# Designing a nanobody against a Cysteiniphilum addiction module antidote protein

Target, the addiction module antidote protein from Cysteiniphilum: MNKNIEQNTTDYHAHLIQSLHDKEEAVAYLEVALEEYENDGDSQAFMLALKNIVEAQGGVGSLSKKTGLDRAHLYRVLSSKGNPRFITLGNILKALGFKLSVNSV

Starting nanobody, numbered sequentially along the chain: QVQLQESGGGLVQAGDSLRLSCAASGRTSSILAVGWFRQAPGKEREFVAGIYWVGGRTHYADFVKGRFTISRDNVKNTVYLQMNSLKPEDTAVYYCAAKLLPDRLDDEEAYDYWGQGTQVTVSS

Here is the predicted structure of the unmutated complex.
Amino acid sequence: MNKNIEQNTTDYHAHLIQSLHDKEEAVAYLEVALEEYENDGDSQAFMLALKNIVEAQGGVGSLSKKTGLDRAHLYRVLSSKGNPRFITLGNILKALGFKLSVNSV
Amino acid sequence: QVQLQESGGGLVQAGDSLRLSCAASGRTSSILAVGWFRQAPGKEREFVAGIYWVGGRTHYADFVKGRFTISRDNVKNTVYLQMNSLKPEDTAVYYCAAKLLPDRLDDEEAYDYWGQGTQVTVSS
């Protein structure tokens, strides 16, 4: 296996997570992911974006304390195959300090 | 692959206004933010203003506060820079750039795609 490829991939992810510490960048990142989901229906890509933000904003442990949901539940919800109920998604977003809003088209 | 085309530059007198346009094409759904930068002869390129593509939140460099306004038209995939009360020191080539990934909005190295630039010349 090529160590340079693995190092570059790991460095890219770490940089992304560090950049997502900035809440304004995190909101913009999620907004783009949501608009893409609205266009193509790819819930896996949206959930990956949310997982990255959770990792940047204190991780699953911090999220568990803020939401009252256990860690195993949150790991399942935030997986690429996760399909949270609307209430659960809302609780996660609120715990991250985000506000849901709706705009007319 | 995002392509950016600036327009609206020109020669004006101090105190005049200009509106620059940045038309985006290609994979515009991937744009996280658009920024305007400028470079005067012999100087480093500097951040002027930025706008987050989806949410529309704006940021400005301190030196342009109150005189310039950045906005976007989602239907046309175009970002505008309205420049009022222009001064000779605003003379520069103005570039628009697209940022696809989270990073500092005011850091030119955060921007993945760049237009070719449009000249703004302000005479006294």
């Amino acid at each position: 296996m090529n160590k340079n490829i693995e190092q570059n991939t790991t460095d890219y992810h770490a940089h992304l997570i560090q950049s997502l510490h900035d809440k304004e960048e995190a909101v913009a990142y999620l907004e783009v992911a949501l608009e893409e989901y609205e266009n193509d229906g790819d819930s896996q890509a949206f959930m990956l974006a949310l997982k990255n933000i959770v990792e940047a904003q204190g991780g699953v442990g911090s999220l568990s304390k803020k939401t009252g949901l256990d860690r195993a539940h949150l790991y399942r919800v935030l997986s690429s195959k996760g399909n949270p109920r609307f209430i659960t998604l809302g609780n996660i977003l609120k715990a991250l300090g985000f506000k849901l809003s709706v705009n007319s088209v | 692959q995002v392509q950016l085309q600036e327009s609206g530059g020109g020669l004006v007198q101090a105190g005049d206004s200009l509106r620059l346009s940045c038309a985006a094409s290609g994979r515009t759904s991937s744009i996280l933010a658009v920024g305007w930068f400028r470079q005067a002869p012999g100087k480093e390129r500097e951040f002027v203003a930025g706008i987050y593509w989806v949410g529309g939140r704006t940021h400005y460099a301190d030196f342009v506060k109150g005189r310039f306004t950045i906005s976007r038209d989602n239907v046309k995939n175009t970002v505008y820079l309205q420049m009022n009360s222009l001064k000779p020191e605003d003379t520069a080539v103005y570039y628009c750039a697209a940022k696809l990934l989270p990073d500092r909005l005011d850091d030119e190295e955060a921007y993945d795609y760049w237009g070719q630039g449009t000249q703004v010349t302000v005479s006294s």

Every structure and change in binding described here is a computational prediction, unconfirmed by measurement.

## I31N

In silico, I31N should lower affinity sharply. The nanobody's I31, in CDR1, only grazes the target's V32, yet with asparagine there the complex cannot be modelled with confidence. So light a contact does not explain the loss, though isoleucine may help hold the loop in shape. The starting design remains the reference.

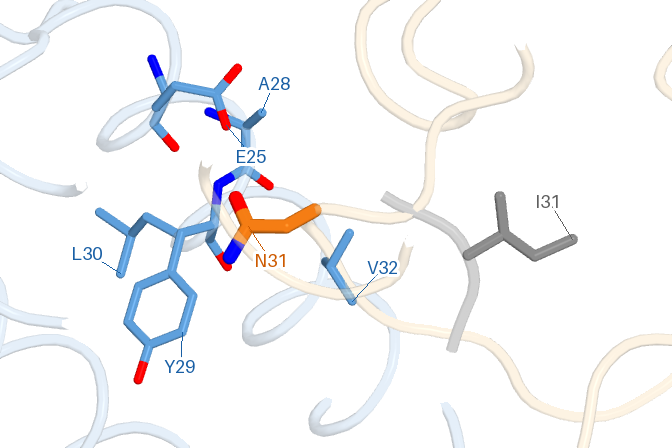
I31N laid onto the earlier pose near the target's A28, Y29 and V32, with the old side chain gray, the new one orange and target residues blue. Here and below, any dashes link polar atoms that lie close in one sampled model; some don't hold up in repeat predictions, and the text doesn't count them.

## S29N

Once S29N is in the sequence, predicted affinity is essentially unchanged. The CDR1 serine brushes the target's V32 and E36, and asparagine does the same. The longer polar side chain finds no new partner, and the reference keeps serine.

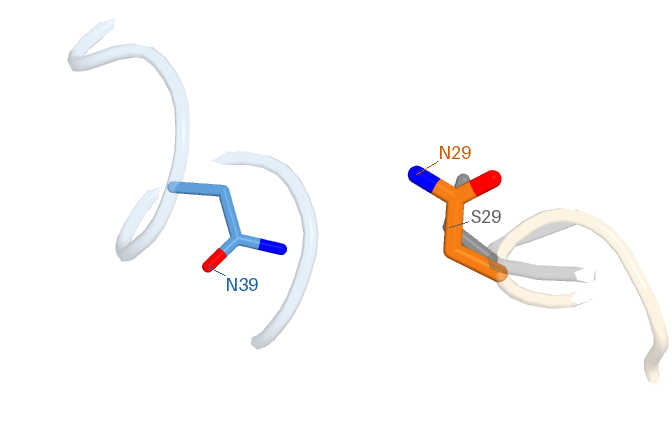
S29N beside the target's N39.

## S29A

Compared with the reference, S29A produces equivalent predicted binding. Alanine lacks the serine hydroxyl but retains the faint contact with the target's V32 and E36, suggesting that the hydroxyl contributes little in this design. The replacement is not carried forward.

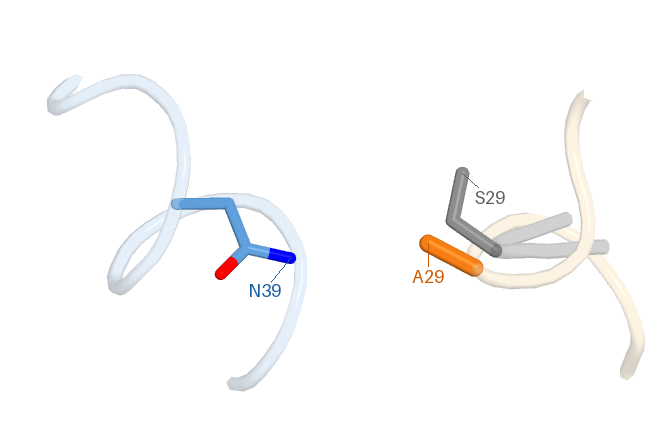
S29A with the target's N39.

## R57N/D103G

The R57N/D103G mutant is predicted to bind more strongly than the reference. In CDR2, R57 forms salt bridges with the target's E24 and E31, whereas asparagine makes a hydrogen bond to E24 alone. In CDR3, glycine gives up the bond from D103 to the target's H15 but keeps the backbone bond to E25. The nanobody's V54 also loses touch with the target's V32, and P102 loses a backbone bond to the target's S19.

These losses do not explain a gain. Removing an aspartate near an acidic surface might help, but neither replacement is tested alone. Both enter the reference.

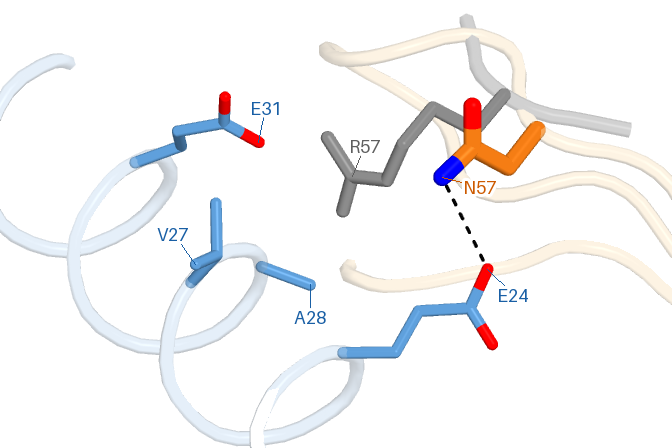
R57N among the target's E24, V27, A28 and E31.

## P102K

In silico, P102K should greatly weaken binding. The CDR3 proline nestles against the target's L16, L20 and Y29, and the lysine mutant has no reliable binding pose. A flexible, charged side chain is probably a poor match for this hydrophobic patch, and the loop also loses proline's rigidity. The reference keeps P102.

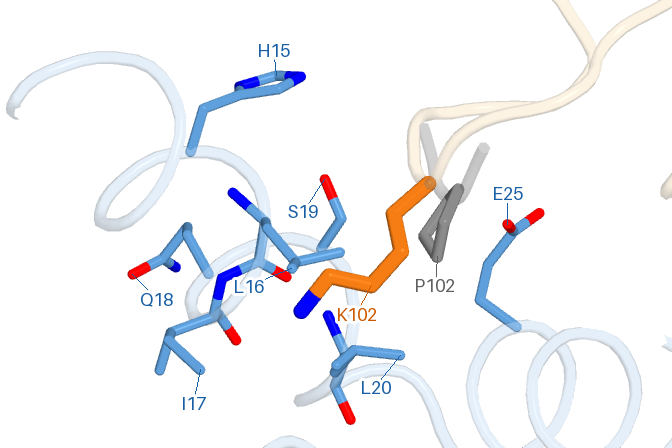
P102K laid onto the earlier pose near the target's L16, S19, L20 and E25.

## V54R

With V54R in place, predicted affinity is higher. Valine at this CDR2 position touches only the target's E31. Arginine lies along E31, V32 and E35 and forms a salt bridge with E35. It appears to suit this acidic helix in two ways, with a long stem for packing and a positive tip for a glutamate. V54R joins the reference.

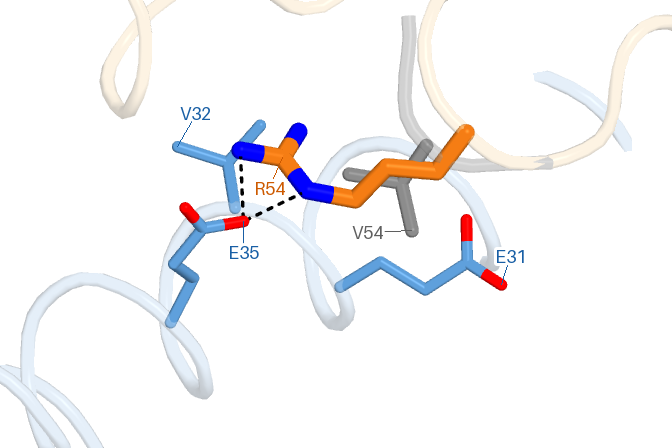
V54R alongside the target's E31, V32 and E35.

## P102L

Set against the reference, P102L gives far looser predicted binding. Leucine keeps proline's contacts with the target's L16, L20 and Y29 and adds S19 and E25. Meanwhile, the nanobody's L32 shifts from the target's Y29 to V32.

Extra hydrophobic contact does not seem to be enough. Since lysine and leucine both fare badly, the likely requirement is proline's compact ring or the constraint it places on the backbone. Proline stays.

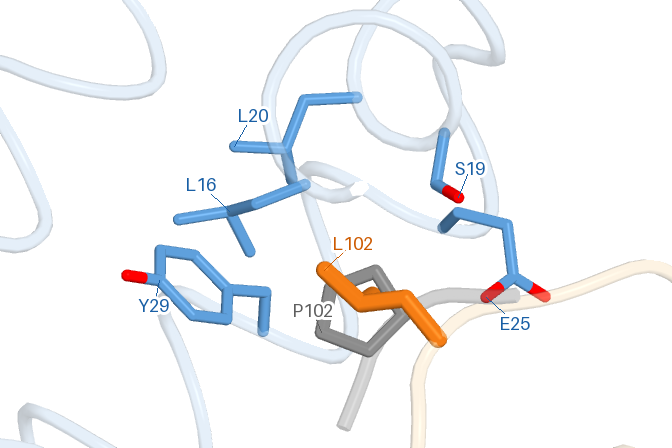
P102L among the target's L16, S19, L20, E25 and Y29.

## Y52S

The Y52S mutant is expected to bind much more weakly than the reference. Y52, in CDR2, rests against the target's E24, E25 and A28 and hydrogen-bonds to E25. With serine, no convincing complex emerges. Serine also has a hydroxyl, but probably lacks the reach to make that bond and the surface to cover the helix. The reference is unchanged.

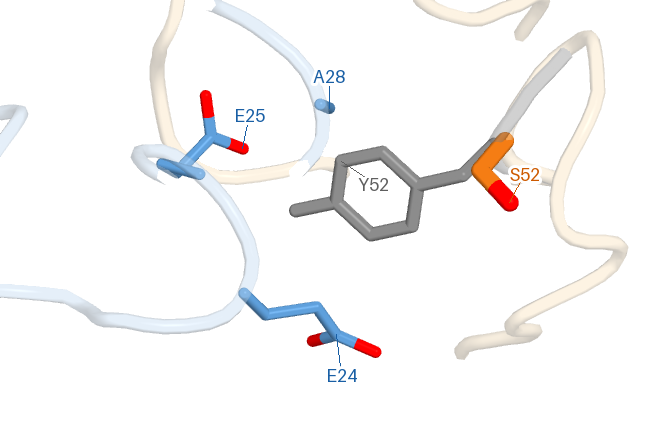
Y52S laid onto the earlier pose beside the target's E24, E25 and A28.

## L32Q/Y52Q

In silico, L32Q/Y52Q should reduce affinity severely. The nanobody's L32, in CDR1, sits against the target's A28 and Y29, while Y52 covers the neighboring E24, E25 and A28. With two glutamines, the nanobody cannot be placed confidently. Flexible amides plausibly make poor substitutes for these packing surfaces, although their separate effects are unknown. Neither is kept.

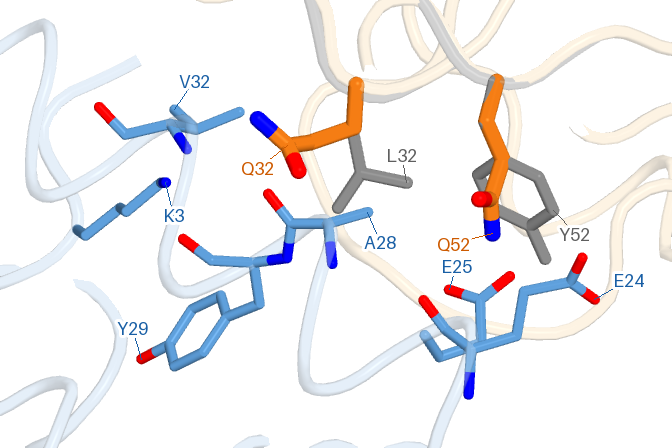
L32Q/Y52Q laid onto the earlier pose near the target's E24, E25, A28, Y29 and V32.

## G103Y

Once G103Y is introduced, affinity is predicted to rise. Glycine offers only a backbone hydrogen bond to the target's E25. Tyrosine loses that bond but packs against the target's H15 and S19, and the added surface is a plausible source of the gain.

The rest of the interface adjusts too. The nanobody's P102 now touches the target's S19, and L32 reaches V32. The nanobody's S29 gains a hydrogen bond to the target's E36 as S30 loses one. G103Y becomes part of the reference.

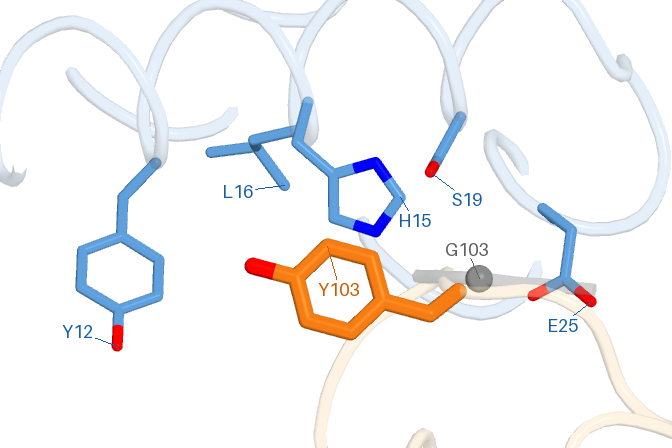
G103Y near the target's Y12, H15, L16, S19 and E25.

## R54S

Relative to the reference, R54S produces much looser modelled binding. Serine touches only the target's E31, giving up arginine's packing on V32 and E35 and its salt bridge with E35. Elsewhere, N57 loses its packing against the target's E24, and a hydrogen bond to E36 passes from the nanobody's S29 to S30.

Valine and serine are both short and uncharged, so arginine's advantage probably lies in its reach, its charge or both. R54 stays.

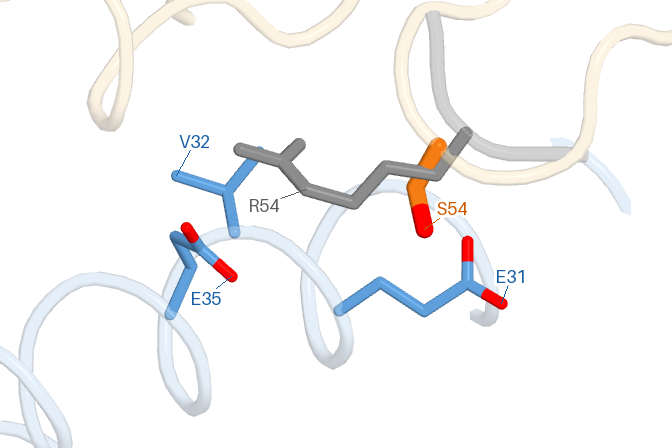
R54S alongside the target's E31, V32 and E35.

## Y52K

The Y52K mutant is expected to bind far more weakly than the reference. A lysine near the target's E24 and E25 could in principle form a salt bridge, but this mutant yields no dependable pose. Positive charge apparently cannot replace tyrosine's flat packing against those glutamates and A28, together with its hydrogen bond to E25. The reference retains Y52.

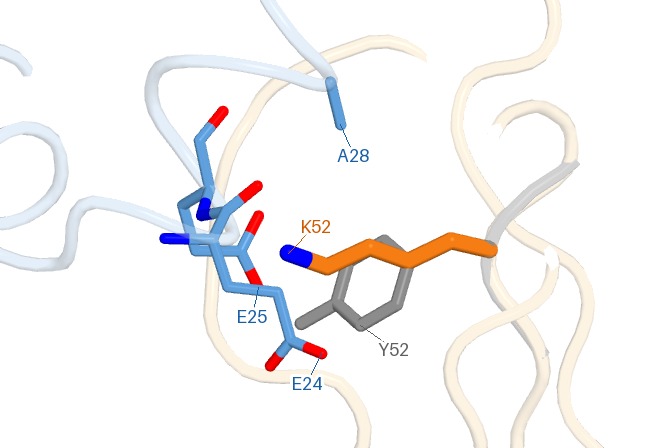
Y52K laid onto the earlier pose by the target's E24, E25 and A28.

## S29Y/Y103W

In silico, S29Y/Y103W should lower affinity. In the current reference, the nanobody's S29 touches the target's E35 and hydrogen-bonds to E36 and N39. Tyrosine contacts all three but makes neither bond. The nanobody's R27 also loses its salt bridge with E36, while S30 gains a hydrogen bond there.

At position 103, tryptophan keeps the contact with the target's H15 and restores the backbone bond to E25, but loses S19. Its neighbor P102 slips away from the target's S19 and E25. Either replacement could be responsible for the decline, and neither is carried forward.

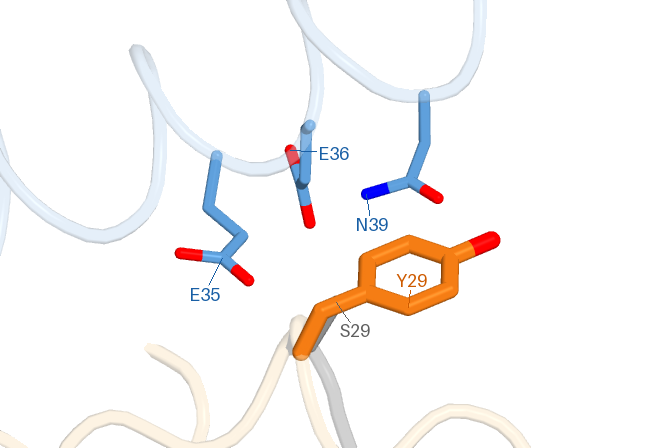
S29Y against the target's E35, E36 and N39.

## R27I/L105F

With R27I/L105F in the sequence, predicted affinity falls steeply. R27, in CDR1, forms a salt bridge with the target's E36, while L105, in CDR3, has only a glancing contact with E25. The double mutant's position on the target is too uncertain to interpret. Isoleucine cannot make the salt bridge, but the bulkier phenylalanine might also disturb CDR3, so the cause is unresolved. The reference stands.

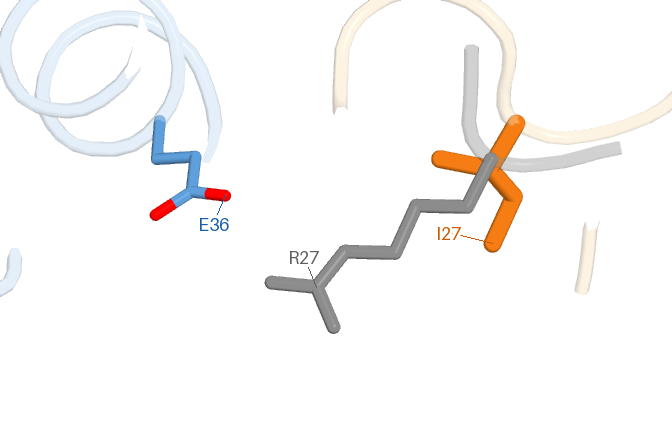
R27I with the target's E36.

## S29F

Compared with the reference, S29F gives looser predicted binding. Phenylalanine lies against the target's E35, E36 and N39 without serine's hydrogen bonds. As in the mutant with tyrosine here, the nanobody's R27 loses its salt bridge with E36 and S30 picks up a hydrogen bond.

A ring at position 29 is thus enough for a predicted loss, so the earlier decline need not come from Y103W. Alanine and asparagine were tolerated before serine had formed these bonds, which leaves bulk, lost bonding or both as likely causes. Serine stays.

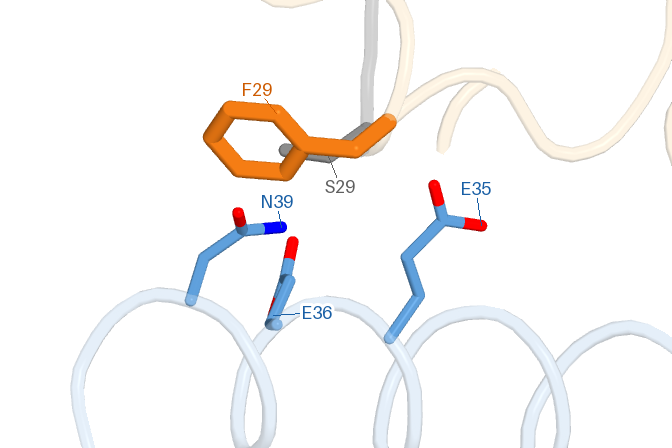
S29F against the target's E35, E36 and N39.

## L32F

The L32F mutant is predicted to show much weaker binding than the reference. The nanobody's leucine fits against the target's A28, Y29 and V32, and phenylalanine leaves no trustworthy model of the complex. Both residues are hydrophobic, so the trouble is probably shape, with the rigid ring too large for the space. The reference keeps leucine.

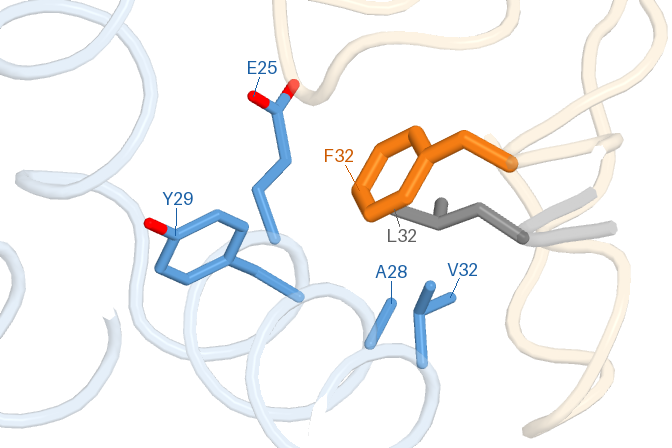
L32F laid onto the earlier pose near the target's E25, A28, Y29 and V32.

## L32I/Y52M

In silico, L32I/Y52M should cut affinity sharply, and no well-defined complex is found. Isoleucine moves the branch point of the side chain facing the target's A28, Y29 and V32. Methionine removes the ring and hydroxyl that engage the target's E24, E25 and A28. Staying hydrophobic at both positions seems insufficient, though the effect of either change alone is unknown. Both are discarded.

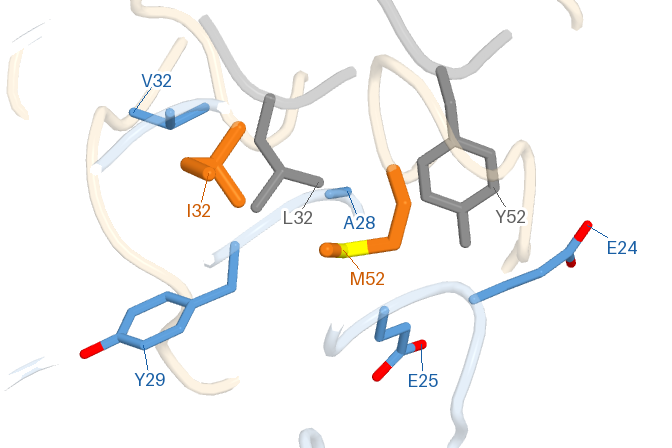
L32I/Y52M laid onto the earlier pose beside the target's E24, E25, A28, Y29 and V32.

## Y52N

Once Y52N is in the sequence, predicted affinity is far lower, and the binding pose is again unresolved. Asparagine can donate a hydrogen bond, but is probably too short to reach the target's E25 while covering E24 and A28. Together with the serine and lysine mutants, this suggests that the site depends on tyrosine's combination of a broad ring and a distant hydroxyl. The reference is unchanged.

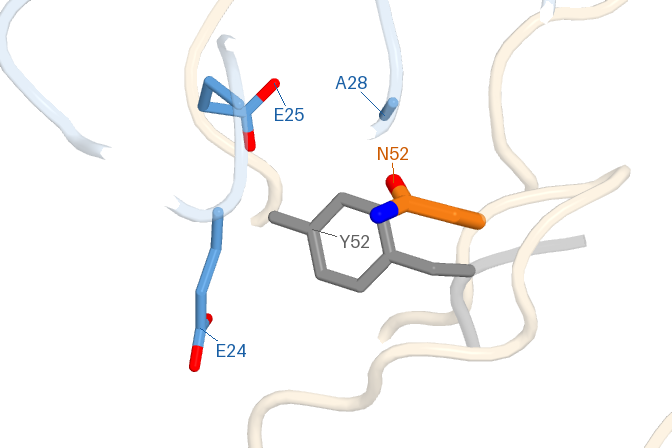
Y52N laid onto the earlier pose near the target's E24, E25 and A28.

## The final design

The best design carries V54R/R57N/D103Y, with position 103 reaching tyrosine by way of glycine. It is predicted to bind far better than the starting nanobody, and its interface is modelled with confidence.

Final sequence: QVQLQESGGGLVQAGDSLRLSCAASGRTSSILAVGWFRQAPGKEREFVAGIYWRGGNTHYADFVKGRFTISRDNVKNTVYLQMNSLKPEDTAVYYCAAKLLPYRLDDEEAYDYWGQGTQVTVSS

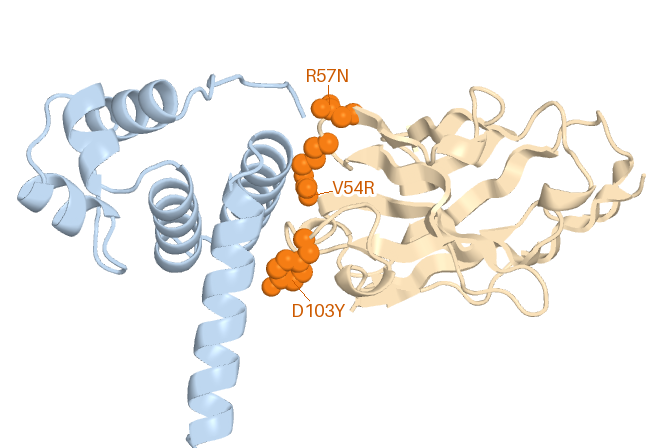
The whole final complex, with the target pale blue, the nanobody pale orange and the side chains that differ from the start as orange spheres.

## What this target wants from a binder

The site is helical, with a hydrophobic patch beside a run of glutamates. At its center, the predictions favor three closely fitting nanobody residues: leucine at 32 against the target's A28, Y29 and V32; tyrosine at 52 across E24, E25 and A28; and proline at 102 against L16, L20 and Y29. Every mutant altering one of these fares far worse, even when the substitute is hydrophobic. Isoleucine at 31 also looks worth preserving despite its slight contact.

Around that center, the predictions favor a long, positive arginine at 54 to reach the target's E35 and a tyrosine at 103 to cover H15 and S19. Position 29 suits a small residue, with serine bonding to the target's E36 and N39. The final model also pairs the nanobody's R27 with E36, K99 with E25, and N57 and H59 with E24, although none of these is tested alone.

The predictions argue against aromatic rings at 29, a short side chain at 54, and adding positive charge simply because the target is acidic. Arginine helps at 54, but lysine is strongly disfavored at 52 and 102, and the design improves in a step that removes R57 and its salt bridges. Charge seems to pay off where it adds to the packing already in place.